A tyrosine on a helix of the target, a DUF4326 domain-containing protein, lay between loops from both chains of an antibody Fv. Charged side chains and a hydrophobic patch continued the site beyond it.

Target: MARVLNYSKVKGVHNNAVYIGRDMKGIAGNKKFHNPFKMFNESQRDYVCEEYRKHLWKQIKSGEVTIDDLLALDGKDLVCWCAPARCHGDTIMAAIEWAKKQR

Starting Fv: VH: EVQLVQSGAEVKKPGESLKISCKGSGYDFIDYHIGWVRQMPGKGLEWMGMIDLFFGDTRYSPSFQGQVTISADKSITTAYLQWSSLKASDTAMYYCARSDFTPPTIVFDPWGQGTLVTVSS VL: DIVMTQTPLSSPVTLGQPASISCRSSQSLQIYNDGYALSWLQQRPGQPPRLLIYKASDRFSGVPDRFSGSGAGTDFTLKISRVEAEDVGVYYCMQVLQYPYTFGGGTKVEIK

Predicted starting complex, target first:
């Protein structure tokens, strides 16, 4: 089962994982799956995650993110900076399960 | 016209199961979420949880986690709130509400007309 | 959980006079520099809740301009500039910043 992992704890991206974060020093951001919405304090975490949900759904409806793009992530660990706290990785995992049902 | 129409009032005994419905019409059902709100007699409003109709996952208030099940059938544009074993303390009015996330905030509109659930021995 | 505290519990008002309802949150509801995750709802007797105000100050479509919202941080106010008979009901503030979403205890507006 795929997991959302914290980059700082796993110290990189292993073979069966995909980085889903923004551009960082020495780390290229994920162009399709990074969260463009910044959180300025912890009270905003759910709010920013809801912003991302709407964003990803719009990308899917427009074809910017395809069902095949989502299925390519199936079975892989998703690496961000927020785990175990809620993050956009949780939304991507829900979207992968949705994509599997569209086939 | 955007509407949420809820199922009718229920009179039940403790221990019985119940599934109430909230049918959406006049909009693209899967572009929004449906939340459930409880109002106990003479009391205020309590957010129970919601179903994300984009991807079909649910989120519950901790007070209601494990107490109810929220679900939906997208093919008939209907959301559900379900109890496996009702208690007398479940006696309340239950509302569904459509939530739309329009940055920078979430908007809850419209609301269903409510479903009165009465649980008495 | 964010606790929402409303005052007063009851607001008897003479027709045509203003009403003011206060809502305080246990933590800031700020989303951005000038945005707040705070809604105001109206529940007329025997009716479901109705959205009046969102983002602390933005009037929802179809809501009369006698309703206005203001505030920042943790302190928010709903004002009715001239109360009409149809404004009788219970008013709730609701935070939509973090789960679980929570409501104030309600303020009953009634004609005296």
């Amino acid at each position: 089962m795929a997991r959302v992992l914290n980059y700082s704890k796993v110290k990189g991206v292993h073979n069966n994982a995909v980085y889903i974060g923004r551009d960082m020093k020495g780390i290229a951001g994920n162009k399709k799956f990074h969260n463009p919405f910044k959180m300025f304090n912890e009270s905003q975490r759910d709010y920013v995650c809801e912003e991302y949900r709407k964003h990803l759904w719009k990308q899917i409806k427009s074809g910017e993110v395809t069902i095949d793009d989502l299925l390519a992530l199936d079975g892989k660990d998703l690496v961000c900076w927020c785990a175990p706290a809620r993050c956009h990785g949780d939304t991507i995992m829900a979207a992968i399960e949705w994509a599997k049902k569209q086939r | 016209e955007v509407q949420l129409v809820q199922s009718g009032a229920e009179v039940k005994k403790p221990g019985e199961s119940l599934k109430i419905s909230c049918k959406g019409s006049g909009y693209d059902f899967i572009d929004y979420h449906i939340g459930w709100v409880r109002q106990m007699p003479g009391k205020g409003l309590e957010w129970m949880g919601m179903i994300d109709l984009f991807f079909g996952d649910t989120r519950y208030s901790p007070s209601f986690q494990g107490q109810v099940t929220i679900s939906a059938d997208k093919s008939i544009t209907t959301a559900y709130l379900q109890w496996s074993s009702l208690k007398a303390s479940d006696t309340a009015m239950y509302y569904c509400a459509r939530s739309d996330f329009t940055p920078p905030t979430i908007v809850f509109d419209p609301w269903g007309q409510g479903t009165l659930v009465t649980v008495s021995s | 959980d964010i606790v929402m505290t409303q005052t007063p519990l009851s607001s008897p008002v003479t027709l045509g006079q203003p009403a003011s309802i206060s809502c305080r949150s246990s933590q800031s509801l700020q989303i951005y520099n000038d945005g707040y995750a705070l809604s105001w709802l109206q529940q007329r007797p025997g009716q479901p809740p109705r959205l009046l105000i969102y983002k602390a100050s933005d009037r929802f479509s179809g809501v009369p301009d006698r309703f206005s919202g203001s505030g920042a941080g943790t302190d928010f106010t709903l004002k009715i500039s001239r109360v009409e008979a149809e404004d009788v009901g219970v008013y709730y503030c609701m935070q939509v910043l973090q789960y679980p979403y929570t409501f104030g205890g309600g303020t009953k507006v009634e004609i005296k």

All structures were predicted, and each effect came from comparing modelled interfaces, not from measurement. Binder residues carry H: (heavy) or L: (light) and are numbered sequentially along each chain; target residues have no prefix.

The first mutant combined H:p.Phe55Met, H:p.Phe101Asn and L:p.Gln27His. H:Phe55 had occupied the hydrophobic patch around Trp57, Ile60 and Trp98, H:Phe101 had rested on Tyr47, Glu50 and Glu51, and L:Gln27 had grazed Ser43. Binding was predicted to weaken greatly. No reliable pose emerged, perhaps because two aromatic supports went at once.

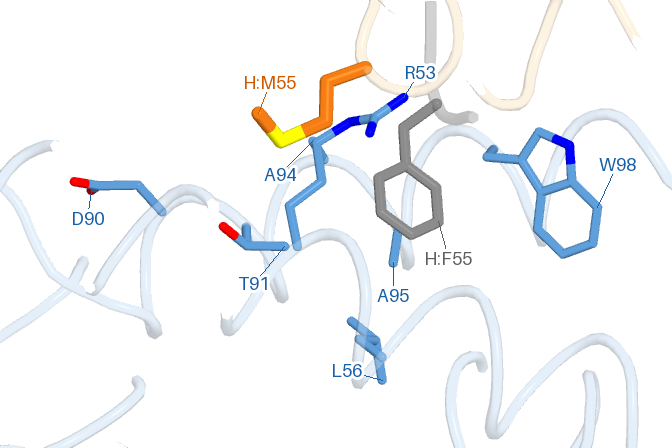
H:p.Phe55Met near Leu56, Ala94 and Trp98, with the old side chain gray, the new orange and target residues blue. Here and below, any dashes link polar atoms that lie close in one sampled model; some don't hold up in repeat predictions, and the text doesn't count them.

H:p.Thr105Trp, L:p.Gln27Ser and L:p.Tyr32Trp came next. The H:Thr105 backbone had hydrogen-bonded to Tyr47, L:Gln27 had bordered Ser43, and L:Tyr32 had touched Tyr47 and bonded to Glu51. The set was predicted to be strongly deleterious. The Fv could not be placed with confidence; two tryptophans may have crowded Tyr47.

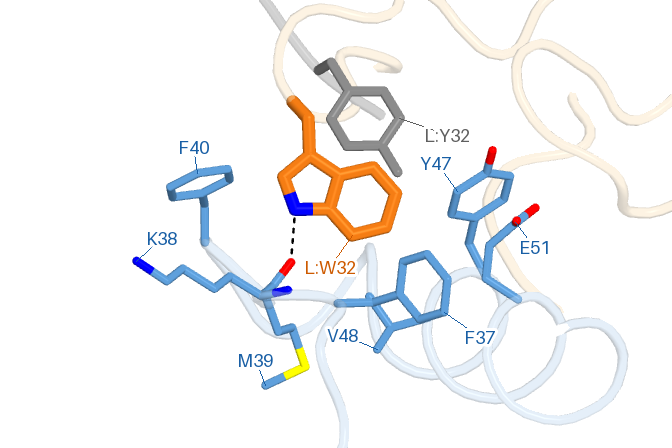
L:p.Tyr32Trp beside Phe40, Tyr47 and Glu51.

H:p.Met50Arg and H:p.Asp57Glu replaced a methionine that scarcely reached Glu50 and an aspartate paired with Arg53. Predicted to be beneficial, both entered the working design. H:Arg50 formed a salt bridge with Glu50, H:Glu57 made no stable contact, and H:His33 engaged Arg53. The new pairing plausibly outweighed both the lost bridge and repulsion from nearby Arg86.

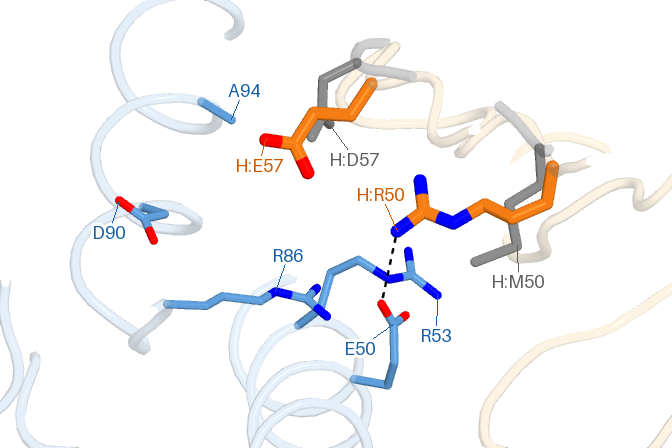
H:p.Met50Arg and H:p.Asp57Glu with Glu50, Arg53 and Arg86.

H:p.Arg50Lys, H:p.Phe101Lys and L:p.Tyr32Ser altered that bridging arginine, a ring on Tyr47 and Glu51, and a tyrosine now against Lys38, Phe40, Val48 and Glu51. The prediction was weaker binding. H:Lys50 kept the bridge, but H:Lys101 only brushed Lys54 and L:Ser32 disengaged, suggesting that lost aromatic packing was the cost.

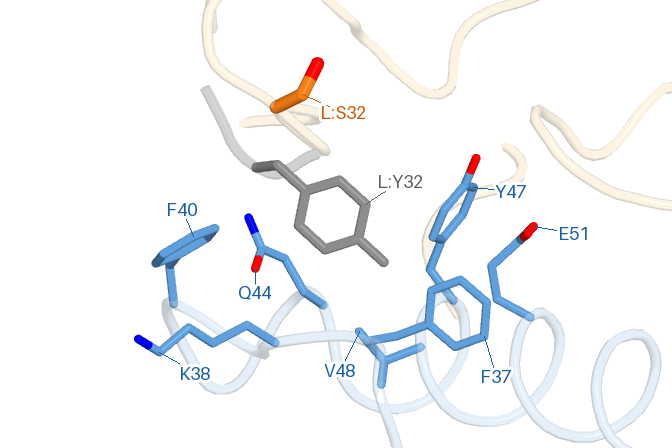
L:p.Tyr32Ser with Lys38, Phe40, Val48 and Glu51.

H:p.Phe54Leu changed a ring lying on Arg53 and Trp57, while H:p.Thr102Ile changed a residue without a steady partner. Together they were predicted to be highly deleterious. H:Leu54 retained both contacts and H:Ile102 gained none. Elsewhere, H:Asp31 and H:Asp100 lost salt bridges, for no evident local reason.

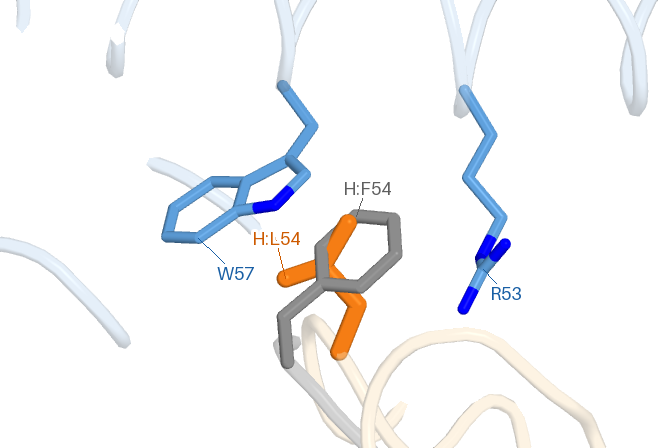
H:p.Phe54Leu against Arg53 and Trp57.

H:p.Phe54Leu was then paired with H:p.Thr105Gly, which removed a hydroxyl bonded to Tyr47. This mutant was predicted to be about neutral and was not retained. H:Leu54 additionally reached Trp98, while H:Gly105 hardly met Tyr47. Leucine thus seemed tolerable, casting suspicion on H:Ile102 in the preceding mutant.

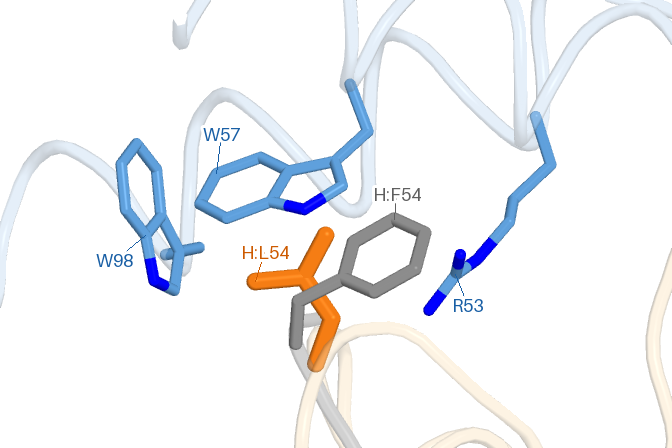
H:p.Phe54Leu among Arg53, Trp57 and Trp98.

H:p.Phe54Leu recurred with H:p.His33Tyr and L:p.Ile31Val. H:His33 had hydrogen-bonded to Glu50 and Arg53, and L:Ile31 had leaned on Tyr47. The trio was predicted to strengthen binding greatly and joined the working design. H:Tyr33 both bonded to and lay against Glu50, H:Leu54 reached Trp98, L:Val31 stayed on Tyr47, and H:Arg59 gained a salt bridge to Asp90. The longer phenol may have fitted Glu50 better, although its contribution was not isolated.

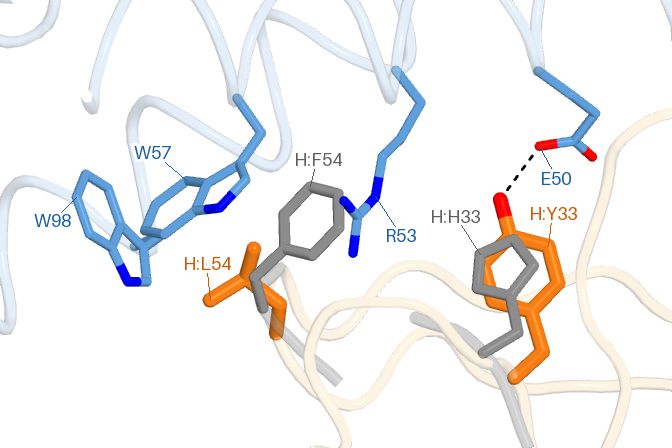
H:p.Phe54Leu and H:p.His33Tyr with Glu50, Arg53, Trp57 and Trp98.

On this background, H:p.Ile30Leu and H:p.Phe101Tyr modified an isoleucine touching Trp57 and a ring spanning Glu50, Arg53 and Lys54. Much weaker binding was predicted. H:Leu30 kept a backbone bond to Arg53 but left Trp57, and H:Tyr101 left Arg53. The bridge to Asp90 also vanished, so small changes of shape may have shifted the wider interface.

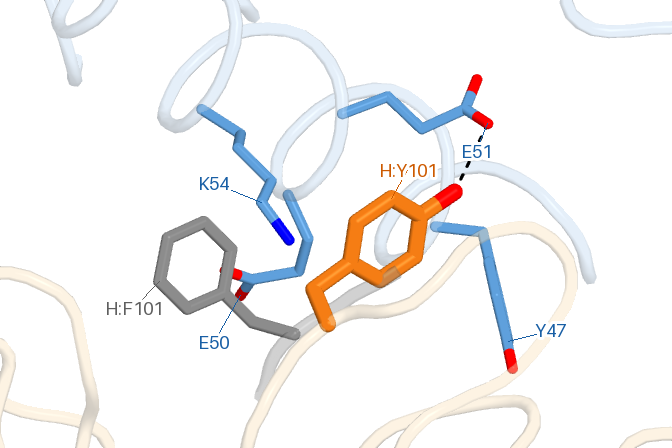
H:p.Phe101Tyr near Tyr47, Glu50 and Lys54, with the old binder overlaid on the new pose.

Another mutant carried H:p.Pro103Thr, L:p.Asp58Asn and L:p.Tyr99Leu. H:Pro103 had contacted Tyr47, L:Asp58 had lacked a stable partner, and L:Tyr99 had held Asp46 while hydrogen-bonding to Glu50. The combination was predicted to be deleterious. H:Thr103 traded Tyr47 for a backbone bond to Lys54, L:Asn58 remained unengaged, and L:Leu99 kept only Asp46. Looser holds on Tyr47 and Glu50 were the likely cause.

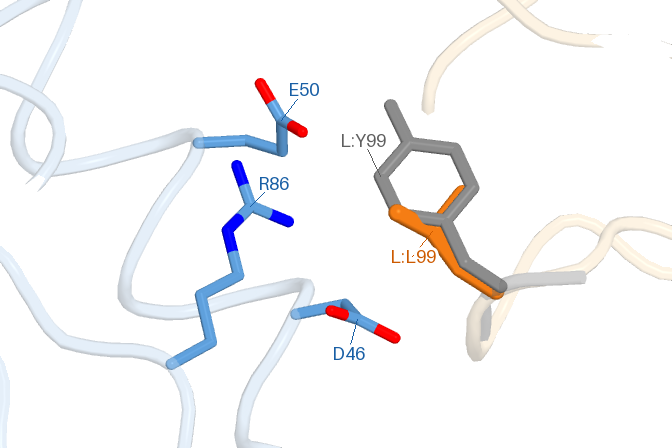
L:p.Tyr99Leu beside Asp46, Glu50 and Arg86.

H:p.Phe101Ser removed the ring over Glu50, Arg53 and Lys54, and L:p.Tyr32Asn removed one touching Phe40, Gln44, Tyr47 and the Lys38 backbone. These mutations were predicted to weaken binding sharply. H:Ser101 reached only Glu50, and L:Asn32 merely bonded to Gln44. Small polar groups presumably could not cover the same surface.

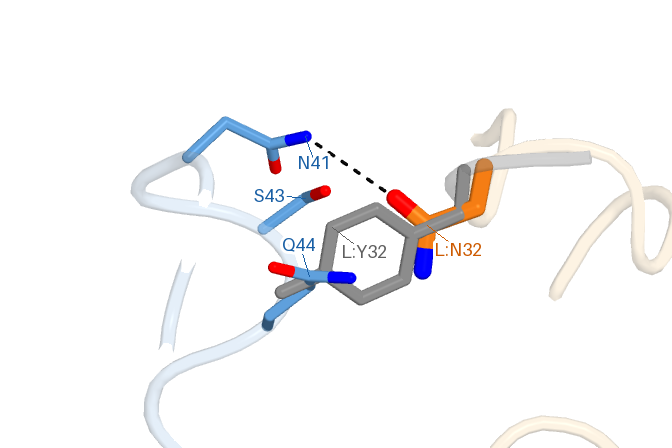
L:p.Tyr32Asn near Asn41, Ser43 and Gln44, with the old binder superimposed on the new pose.

The reversion H:p.Tyr33His, at a Glu50 contact, came with L:p.Leu97Ile, at a residue skimming Ser43 and Asp46. The predicted effect was strongly deleterious. H:His33 preserved the hydrogen bond but not the packing, and L:Ile97 only grazed Ser43. Contacts with Trp98 and Asp90 were lost elsewhere. This was consistent with a role for the phenol, though L:Ile97 could have contributed.

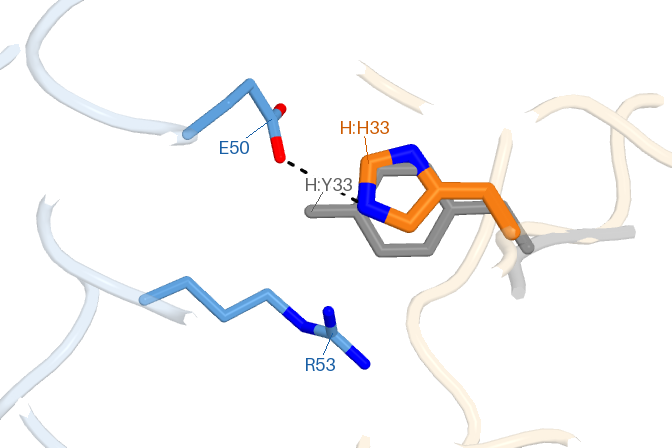
H:p.Tyr33His with Glu50 and Arg53.

H:p.Arg50Met and L:p.Tyr99Leu each replaced a partner of Glu50, one ionic and one hydrogen-bonding. Binding was predicted to be far weaker. No dependable pose was found, possibly because nonpolar side chains left the carboxylate enclosed with too few donors.

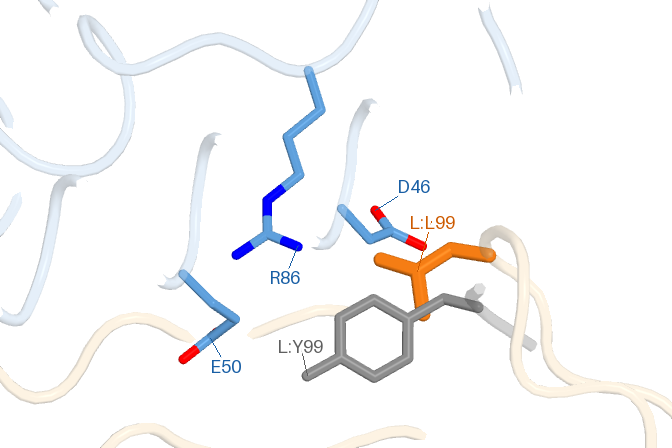
L:p.Tyr99Leu near Asp46, Glu50 and Arg86.

H:p.Arg50Glu reversed the charge facing Glu50, and H:p.Leu54Arg replaced the leucine among Arg53, Trp57 and Trp98. The pair was predicted to be severely deleterious. The pose was uncertain, but repulsion was plausible at both sites, with acid facing Glu50 and base facing Arg53.

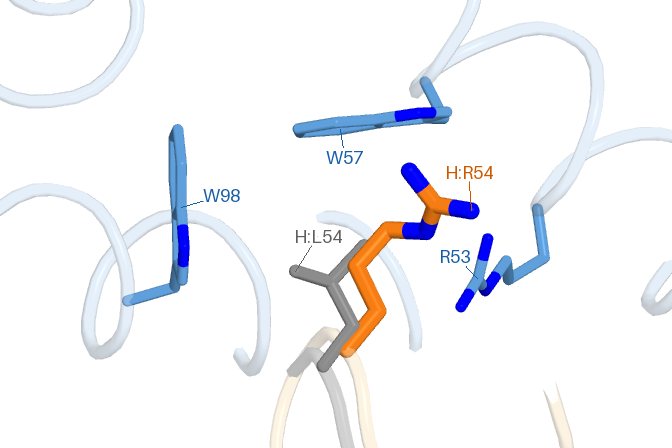
H:p.Leu54Arg near Arg53, Trp57 and Trp98, with the mutant overlaid on the earlier design's pose.

H:p.Thr102Ile and H:p.Pro103Thr changed neighbours that both touched Tyr47; H:Thr102 had also met Glu51 and hydrogen-bonded to Lys54. They were predicted to weaken binding considerably. H:Ile102 lay against Glu51 and Lys54 without that bond, while H:Thr103 remained on Tyr47. Losing the hydroxyl, proline's rigidity or both probably mattered.

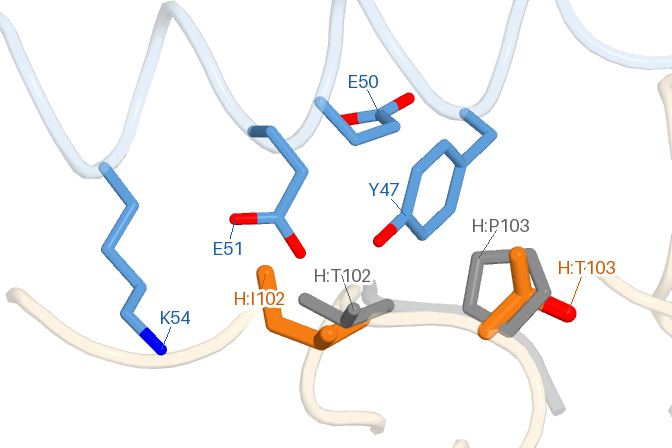
H:p.Thr102Ile and H:p.Pro103Thr with Tyr47, Glu51 and Lys54.

H:p.Ile30Leu, H:p.Phe55Ile and H:p.Arg59Leu altered, respectively, a Trp57 contact, the ring in the hydrophobic patch and the bridge to Asp90. A large weakening of binding was predicted. Without a trustworthy pose, poorer filling of the patch and the missing charge remained only possible explanations.

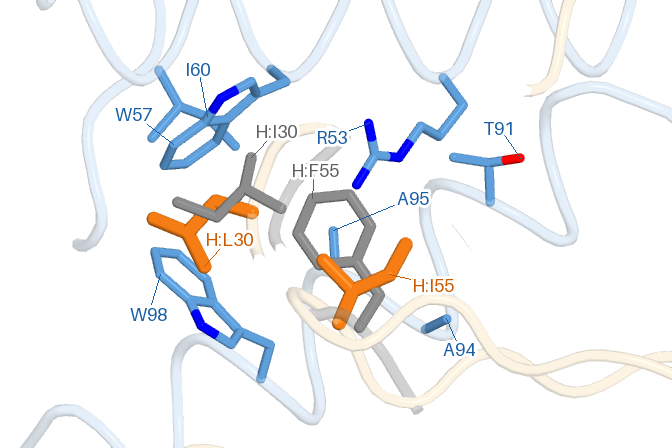
H:p.Phe55Ile and H:p.Ile30Leu with Trp57, Ile60 and Trp98.

H:p.Ile30Asp, H:p.Arg50Leu and L:p.Tyr32Pro replaced partners of Trp57, Glu50 and the Lys38 backbone, respectively. This mutant was predicted to be highly deleterious. H:Asp30 kept its contacts, and L:Pro32 still touched Phe40, Gln44 and Tyr47. However, the Lys38 bond disappeared and H:Leu50 disengaged, pointing to lost polar interactions as a likely cause.

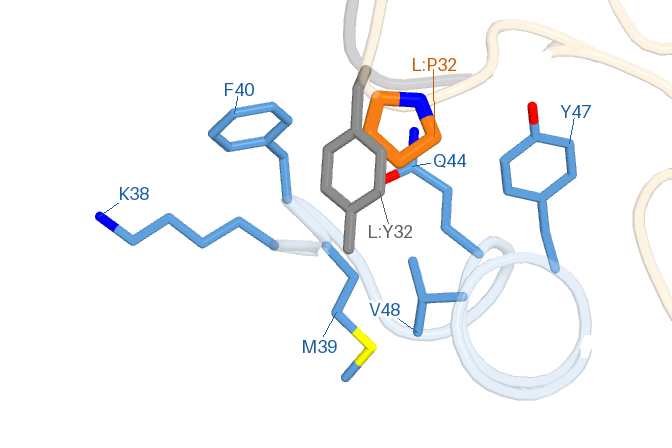
L:p.Tyr32Pro near Lys38, Phe40, Gln44 and Tyr47, with the old binder overlaid on the new pose.

L:p.Val31Lys and L:p.Leu97Ile changed a valine resting on Tyr47 and a leucine lightly touching Ser43 and Asp46. The prediction was much weaker binding. L:Lys31 moved to Ser43, L:Ile97 had no lasting contact, and H:Arg50 lost its bridge to Glu50. Lysine may have been a poor neighbour for Tyr47, but both mutants containing L:Ile97 fared badly, so the cause stayed unresolved.

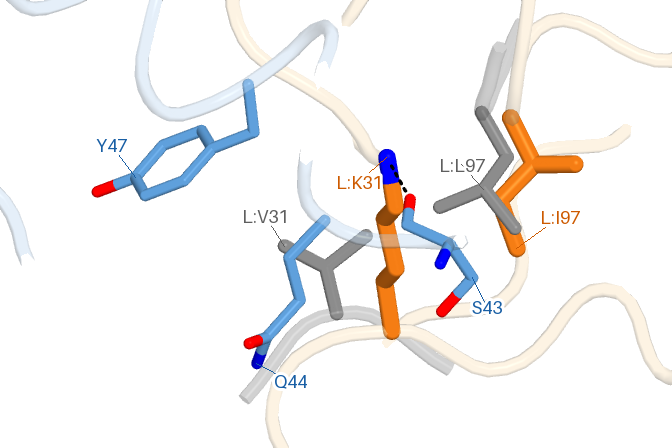
L:p.Val31Lys and L:p.Leu97Ile with Ser43, Gln44 and Tyr47.

The best design overall carried H:p.His33Tyr, H:p.Met50Arg, H:p.Phe54Leu, H:p.Asp57Glu and L:p.Ile31Val. It was predicted to bind far better than the starting Fv, with moderate confidence in the modelled interface.

Final Fv: VH: EVQLVQSGAEVKKPGESLKISCKGSGYDFIDYYIGWVRQMPGKGLEWMGRIDLLFGETRYSPSFQGQVTISADKSITTAYLQWSSLKASDTAMYYCARSDFTPPTIVFDPWGQGTLVTVSS VL: DIVMTQTPLSSPVTLGQPASISCRSSQSLQVYNDGYALSWLQQRPGQPPRLLIYKASDRFSGVPDRFSGSGAGTDFTLKISRVEAEDVGVYYCMQVLQYPYTFGGGTKVEIK

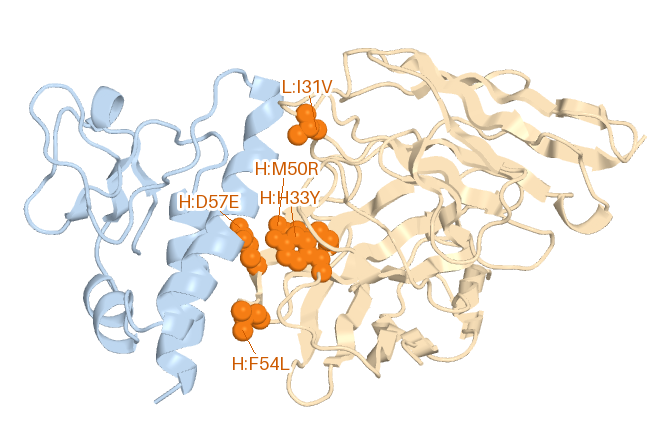
The final complex, with the target pale blue, the binder pale orange and side chains differing from the start as orange spheres.

The predictions favored a binder that surrounded Glu50 with a positive charge at H:50 and tyrosine hydroxyls at H:33 and L:99. Around Trp57 and Trp98 they favored nonpolar side chains, namely H:Ile30, H:Leu54 and aromatic H:Phe55, flanked by salt bridges from H:Asp52 to Arg53 and H:Arg59 to Asp90. Tyr47 was best enclosed by L:Val31, L:Tyr32, H:Thr102 and H:Pro103, with H:Phe101 lying across the adjacent charged side chains.

Since mutations always came in groups, single-position preferences remained inferences. The predictions disfavored mutants that withdrew donors from Glu50, set like charges against Glu50 and Arg53, or swapped interface rings for small polar groups. Even conservative changes, such as leucine at H:30 or isoleucine at L:97, appeared only in mutants predicted to bind much more weakly.